Reshaping a nanobody against Cas2

The target was the CRISPR-associated endoribonuclease Cas2 from a Chloroflexota bacterium, possibly a single domain of it: MRYLISYDLRAPNRDYERLYSALDGIGAKRVLESAWAVQVTNMGAAGIRDWVRQYTDDDDGVLVSPLQTDWAAWRAQVNINDV

The starting binder was a nanobody of 126 residues: QVQLQESGGGLVQAGGSLTLSCAVSGLTFSDIVVGWFRQAPGKEREFVAAIVTIVDIKYYTDSVKGRFTISRDNAKNTVFLQMNSLKPEDTAVYYCAALDLANYRKRDNPDDYDYWGQGTQVTVSS

A model of the two together, with the target as the first chain:
């Protein structure tokens, strides 16, 4: 299933490059500055959120939602159909 | 201390099968890529297969697709390489290696892997 991962990164001193590397490593593609799309078959939204939170601060926001076929984007960095 | 321990190598006839194992300790198993590389005498290490453990996504070099299967057992922190339909050109020392997803670069480049096992010999006789 395709998921949208979105976050609010609020810890200015934390090294978020580890988050970006980890998302890249699981095959996620960056759609917008704070939004990624990923194809995952072995876990649901809560599992993805909990895994992402290992790379974020407790004050950060993380949202994970299924991405249905009726999506639209403007100035996205990738075509979600290619995820 | 990080340790990767390969096992399961040996001598096998062409057309035969072997299963290699890589036991991983000292790393968070859900946060790594585990790769298999091989090195024949006089050649560079070459990529064979990799698994992204958390999402169970698998990659293979073209010459082993359909013959080799990579898998993992999260309870044992172990990755397996099932090698079927073995050919003499598969003869090599096989290495498992680990790459922390926090430092991810390329899964098929040996220079991007931080931790290496000792290697296990696979010999395929004709």
């Amino acid at each position: 299933m395709r998921y949208l991962i979105s976050y609010d990164l609020r810890a200015p001193n934390r090294d978020y490059e580890r988050l970006y590397s980890a998302l890249d490593g699981i095959g996620a593609k960056r759609v917008l500055e704070s939004a990624w799309a990923v194809q995952v078959t072995n876990m649901g939204a809560a599992g993805i959120r909990d895994w992402v939170r290992q790379y974020t601060d407790d004050d950060d926001g993380v949202l994970v939602s299924p991405l249905q076929t009726d999506w639209a984007a403007w100035r996205a960095q990738v075509n979600i159909n290619d995820v | 201390q990080v340790q990767l321990q390969e096992s399961g190598g040996g001598l096998v006839q062409a057309g035969g099968s072997l299963t290699l194992s890589c036991a991983v300790s000292g790393l968070t198993f859900s946060d790594i890529v585990v790769g298999w590389f091989r090195q024949a005498p006089g050649k560079e290490r070459e990529f064979v297969a990799a698994i992204v453990t958390i999402v169970d996504i698998k990659y293979y070099t073209d010459s082993v697709k359909g013959r080799f299967t990579i898998s993992r057992d999260n309870a044992k922190n172990t990755v397996f390489l099932q090698m079927n339909s073995l050919k003499p050109e598969d003869t090599a020392v096989y290495y498992c290696a680990a790459l922390d997803l926090a430092n991810y670069r390329k899964r098929d480049n040996p220079d991007d892997y931080d931790y290496w096992g000792q290697g296990t010999q696979v010999t395929v006789s004709s």

The site took in the target's helical residues E17, R18, S21, A22, D24, G25, I26, W51, Q54 and Y55, along with strand residue V40 and loop residues N42 and M43. The nanobody's CDR1 faced target W51, its CDR2 covered target I26, V40 and M43, and its CDR3 lay along target R18 to G25. Numbering runs sequentially along each chain, without an antibody scheme.

Every structure and binding outcome here was computed, and none was measured. Each candidate was built from the best design so far, the current lead, and compared with it. All replacements were in the binder.

We began with D31N in CDR1, where the aspartate hydrogen-bonded to target W51 and Y55. Our model suggested that this greatly enhanced recognition, and it became the current lead. The asparagine bonded to target W51 and Q54. A neutral amide can both donate and accept hydrogen bonds, which may suit this uncharged patch better than a carboxylate.

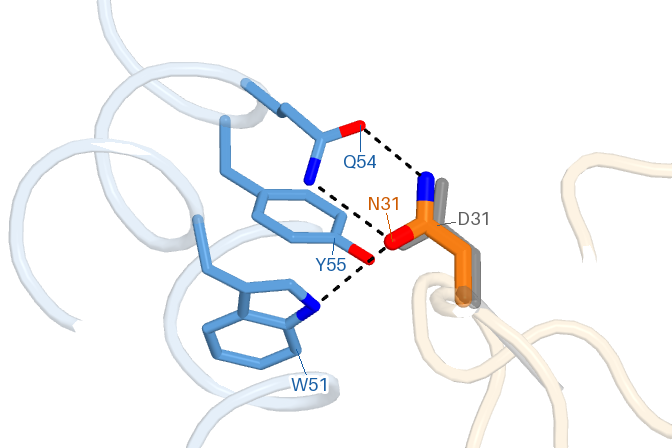
D31N beside target W51, Q54 and Y55, with the old side chain gray, the new one orange and target residues blue. Only one of the repeated predictions is pictured each time, with dashes for its possible hydrogen bonds; a bond that most other predictions lack is treated as absent in the text.

Next came S30G with L101Y. The serine's backbone bonded to target W51, while the leucine, in CDR3, rested on target A22 and G25 and shared a backbone hydrogen bond with A22. The pair was flagged as probably far looser and was dropped. No reliable pose emerged. Tyrosine may have crowded the helix, or glycine loosened CDR1.

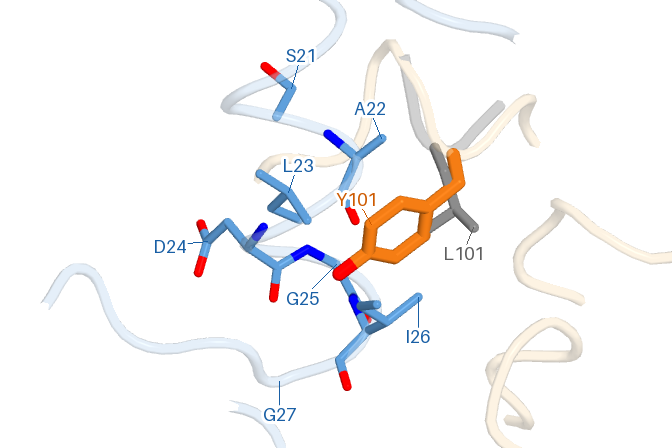
L101Y laid onto the earlier pose, along target S21 to G27.

Another candidate combined N31D with Y104P, changing the amide bonded to target W51 and Q54 and a CDR3 ring lying across target S21, D24 and G25. Scoring suggested much poorer binding. The complex could not be placed with confidence. Restoring aspartate undid the earlier gain, and proline may also have distorted the loop.

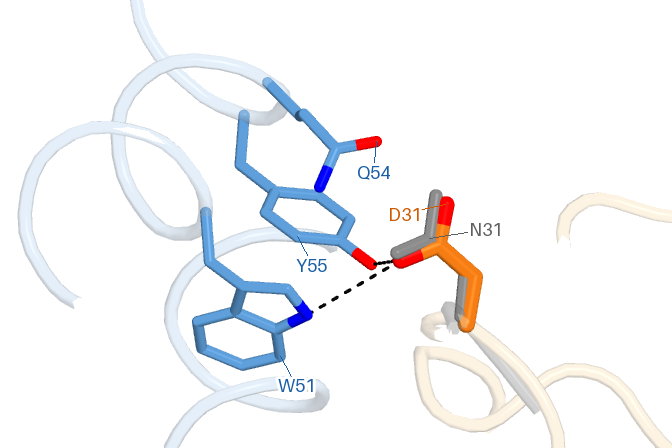
N31D near target W51, Q54 and Y55.

S30N and A102N altered the serine bonded to target W51 and an alanine touching target R18. Our model suggested that they strongly hindered recognition. N30 had no stable contact, N102 bonded to and leaned on target Y55, and binder N31 lost its bond to target Q54. The larger residue at 102 may have intruded on CDR1's patch.

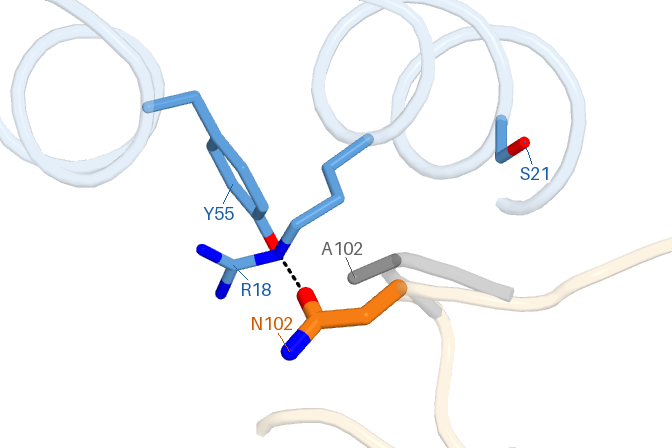
A102N among target R18, S21 and Y55.

I57V and A102G then trimmed a CDR2 isoleucine that grazed target I26 and the same alanine against target R18. This candidate was flagged as probably tighter, and both replacements were carried forward. V57 made no lasting contact, G102 skimmed the surface, and binder D100 gained a salt bridge to target R18. Losing the alanine's methyl perhaps let those charges meet, although neither replacement was tested alone.

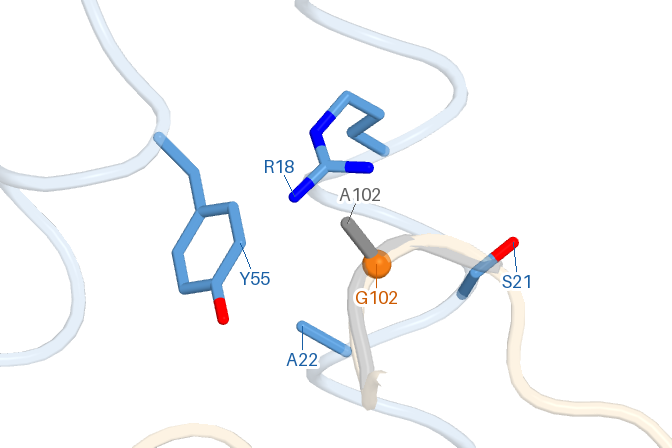
A102G among target R18, S21, A22 and Y55.

K58T changed a CDR2 lysine with no consistent partner on the target. Scoring suggested essentially unchanged binding, so the current lead stayed. Threonine found no partner either, as one might expect outside the interface.

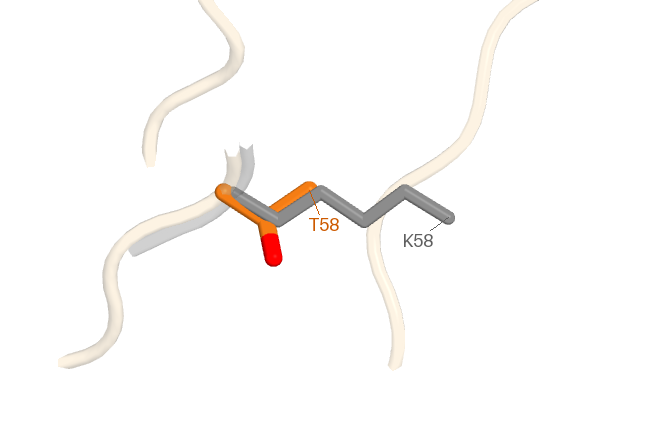
K58T, with no target residue close enough to draw.

V52T put a hydroxyl on the CDR2 valine that sat against target I26. Our model suggested that it severely hindered recognition. Threonine still touched I26 and bonded to the backbone of target G25. Binder N103 gained a bond to target R18, while binder S30 lost its bond to target W51. The new bonds probably failed to repay that loss and the cost of burying a polar group.

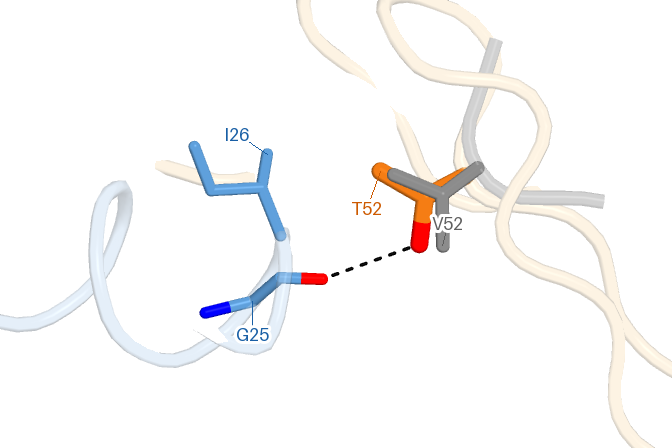
V52T beside target G25 and I26.

S30N was then tried alone, at the serine whose backbone bonded to target W51. It was flagged as probably indistinguishable from the current lead and was not kept. N30 only brushed W51, and binder N31 lost a bond it had by then formed with target Y55. This tolerance hinted that A102N had caused the earlier pair's loss, though the background differed.

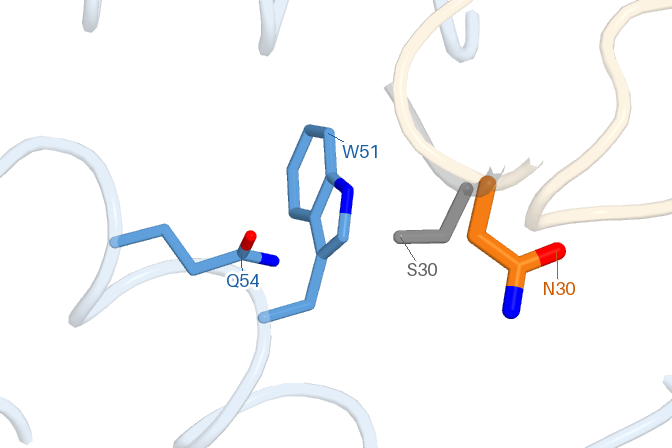
S30N near target W51 and Q54.

T53V and K58T changed two CDR2 residues, neither in steady touch with the target. Scoring suggested better binding, and both joined the current lead. Neither new residue engaged the target, so contacts did not explain the gain. Since K58T alone had been neutral, T53V probably mattered, by itself or in combination.

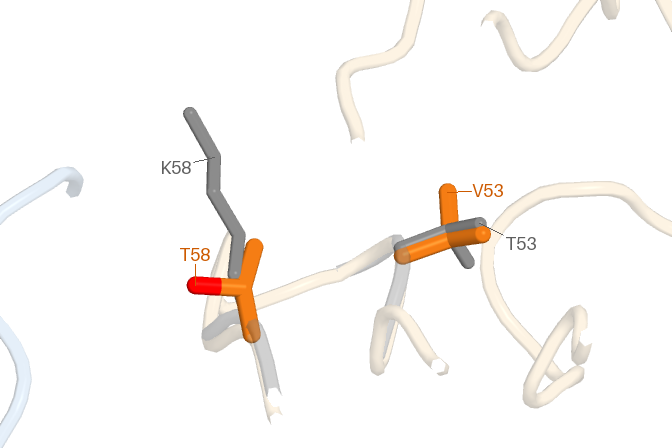
T53V and K58T, with no target residue within drawing range.

Y104K replaced the ring covering target S21, D24 and G25. Our model suggested that it hindered recognition. Lysine formed a salt bridge with target E17 but gave up the packing, and an exposed ion pair was apparently worth less than a broad contact with the helix.

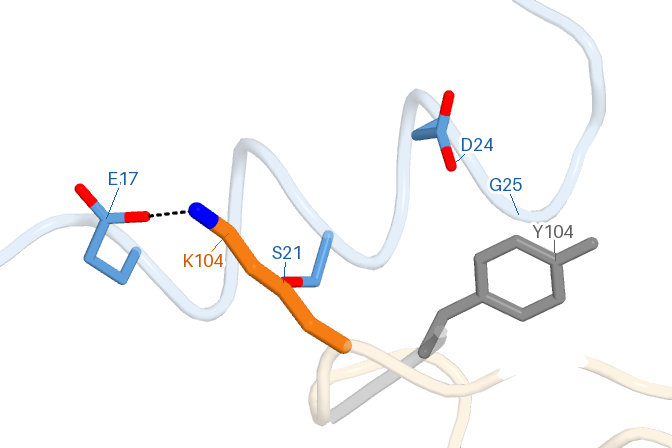
Y104K with target E17, S21, D24 and G25.

N31D with Y104I changed that ring again, along with the amide bonded to target W51, Q54 and Y55. The pair was flagged as probably looser. Isoleucine preserved the packing, and the backbone of binder residues 101 to 104 gained bonds to target S21, but D31 lacked the bond to target Q54. The aspartate could account for the decline, leaving isoleucine's own effect uncertain.

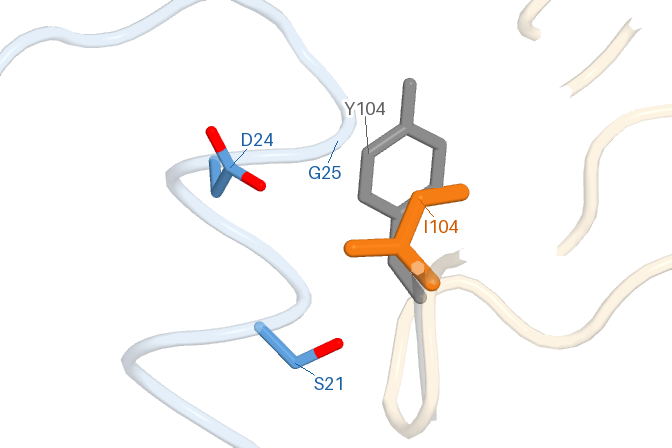
Y104I against target S21, D24 and G25.

V52E and L101R put charges where valine had met target I26 and leucine had met target A22 and G25. Scoring suggested far poorer binding. There was no trustworthy pose to inspect, but long, charged side chains plausibly fitted badly on these nonpolar surfaces.

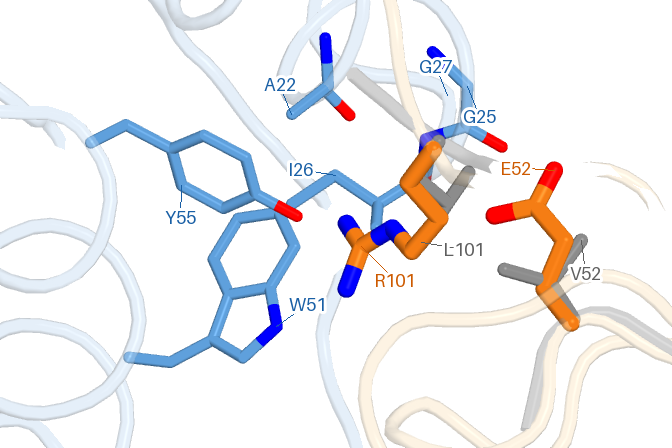
L101R and V52E laid onto the earlier pose, near target A22, G25, I26 and W51.

V55Q replaced the CDR2 valine nestled against target I26 and V40. Our model suggested sharply reduced recognition. Q55 still touched target I26 and made hydrogen bonds to its backbone and to target N42, but left V40, while binder V52 came off I26. The longer polar chain seemed to disrupt a compact hydrophobic cluster.

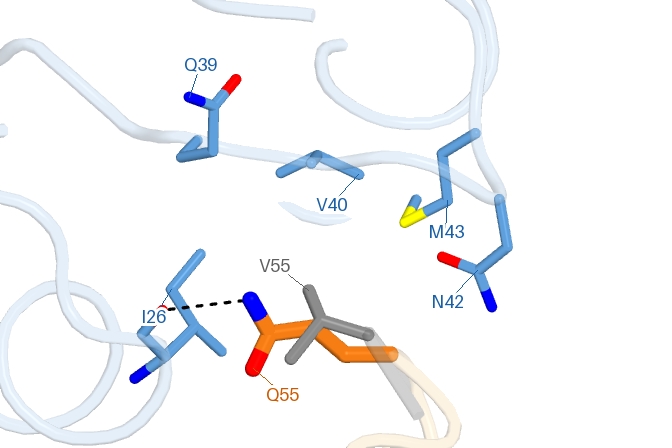
V55Q among target I26, V40, N42 and M43.

L101N and Y104T exchanged the CDR3 residues that together covered target S21, A22, D24 and G25. This candidate was flagged as probably much looser. The prediction settled on no dependable arrangement, possibly because too little nonpolar surface remained to hold the helix.

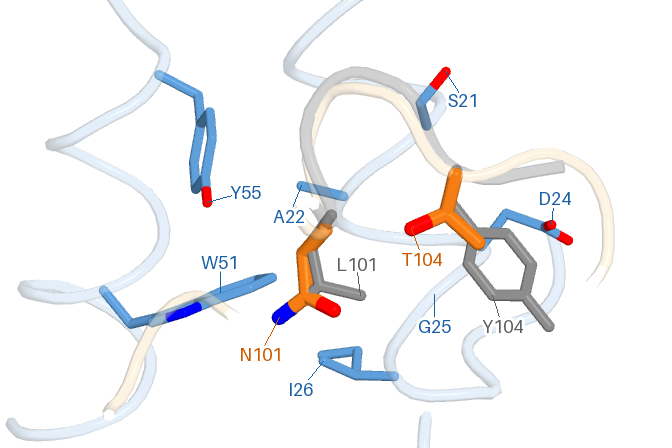
L101N and Y104T near target S21, A22, D24 and G25.

D100F replaced the CDR3 aspartate paired with target R18. Scoring suggested much weaker binding. The pose became uncertain, and since phenylalanine cannot form a salt bridge, lost charge pairing was a likely cause, perhaps compounded by bulk.

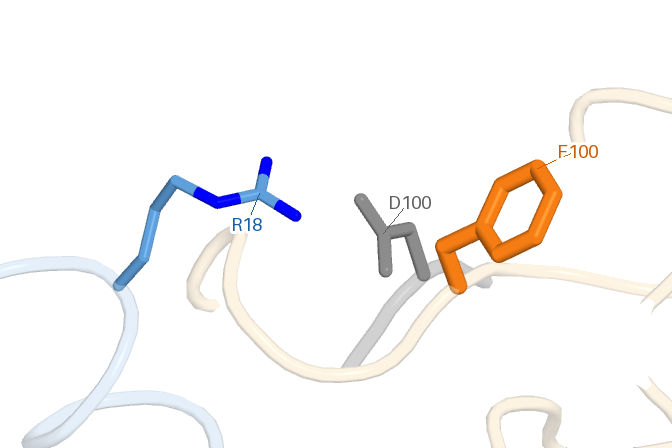
D100F beside target R18.

V55Q was next combined with L101F, changing the valine on target I26 and V40 and the leucine on target A22 and G25. Our model suggested that recognition suffered greatly. No convincing complex formed. V55Q had already been costly alone, so this said little about phenylalanine.

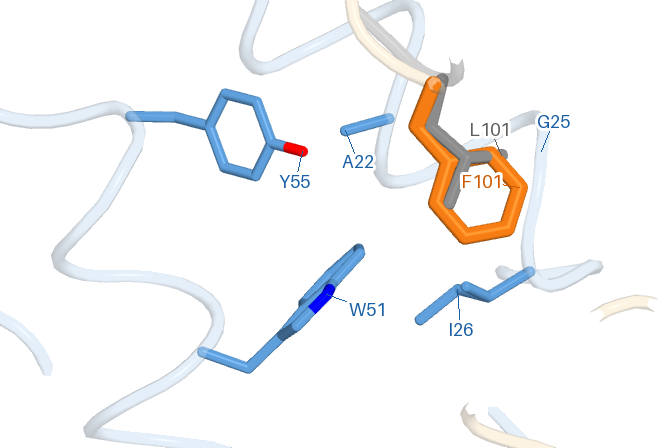
L101F near target A22, G25, I26, W51 and Y55.

N103M changed a CDR3 asparagine in glancing contact with target R18 and S21. It was flagged as probably no different from the current lead, which was retained. Methionine touched the same residues just as lightly, suggesting that this side chain contributed little.

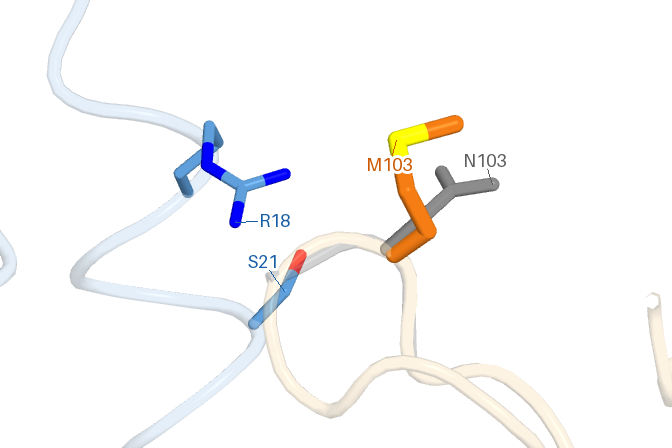
N103M near target R18 and S21.

Y104V shortened the side chain spanning target S21, D24 and G25. Scoring suggested far poorer binding. The packing disappeared, although the backbone of binder residues 101 to 104 bonded to target S21. As with lysine, new polar contacts apparently could not make up for the ring.

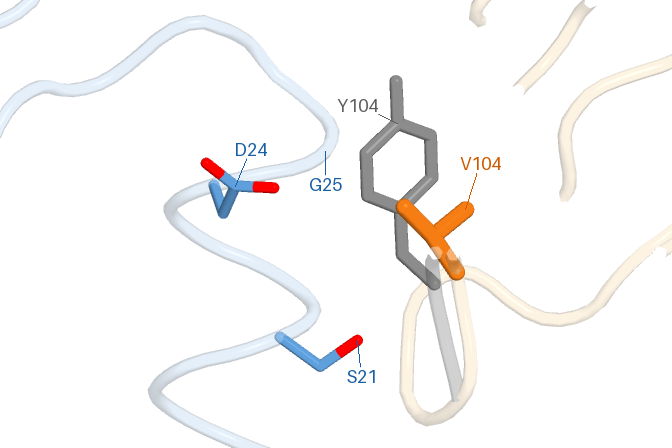
Y104V beside target S21, D24 and G25.

The best design overall carried D31N, T53V, I57V, K58T and A102G. It had a confidently modelled interface and was predicted to bind far better than the start.

Its sequence was: QVQLQESGGGLVQAGGSLTLSCAVSGLTFSNIVVGWFRQAPGKEREFVAAIVVIVDVTYYTDSVKGRFTISRDNAKNTVFLQMNSLKPEDTAVYYCAALDLGNYRKRDNPDDYDYWGQGTQVTVSS

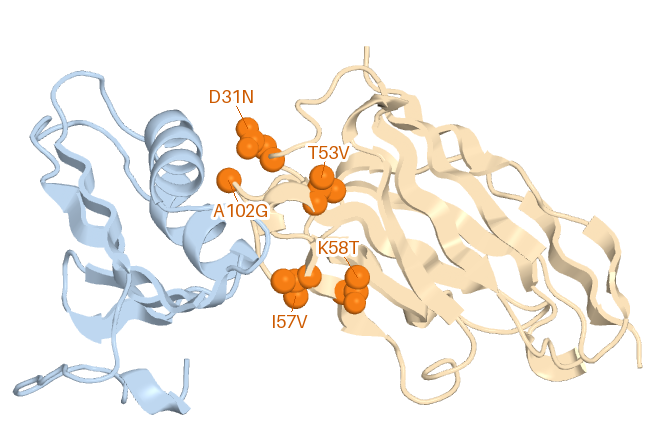
The final complex, with the target pale blue, the binder pale orange and side chains that differ from the start as orange spheres.

So what did this target want from a binder? In CDR1, the predictions favored a neutral amide at 31 facing target W51, Q54 and Y55. In CDR2, they favored compact hydrophobic valines at 52 and 55 around target I26 and V40, beside binder I54, which met target N42, M43 and W51 and was never varied. Valine at 53 seemed to help without steady contact. In CDR3, they favored aspartate at 100 for target R18, tyrosine at 104 across the helix, and probably leucine at 101 and a tiny residue at 102, though those two were only changed alongside other positions.

Binder positions 30, 58 and 103 tolerated the single replacements tried. The predictions argued against a negative charge at 31, polar groups at 52 or 55, and giving up nonpolar packing for extra hydrogen bonds or an exposed salt bridge.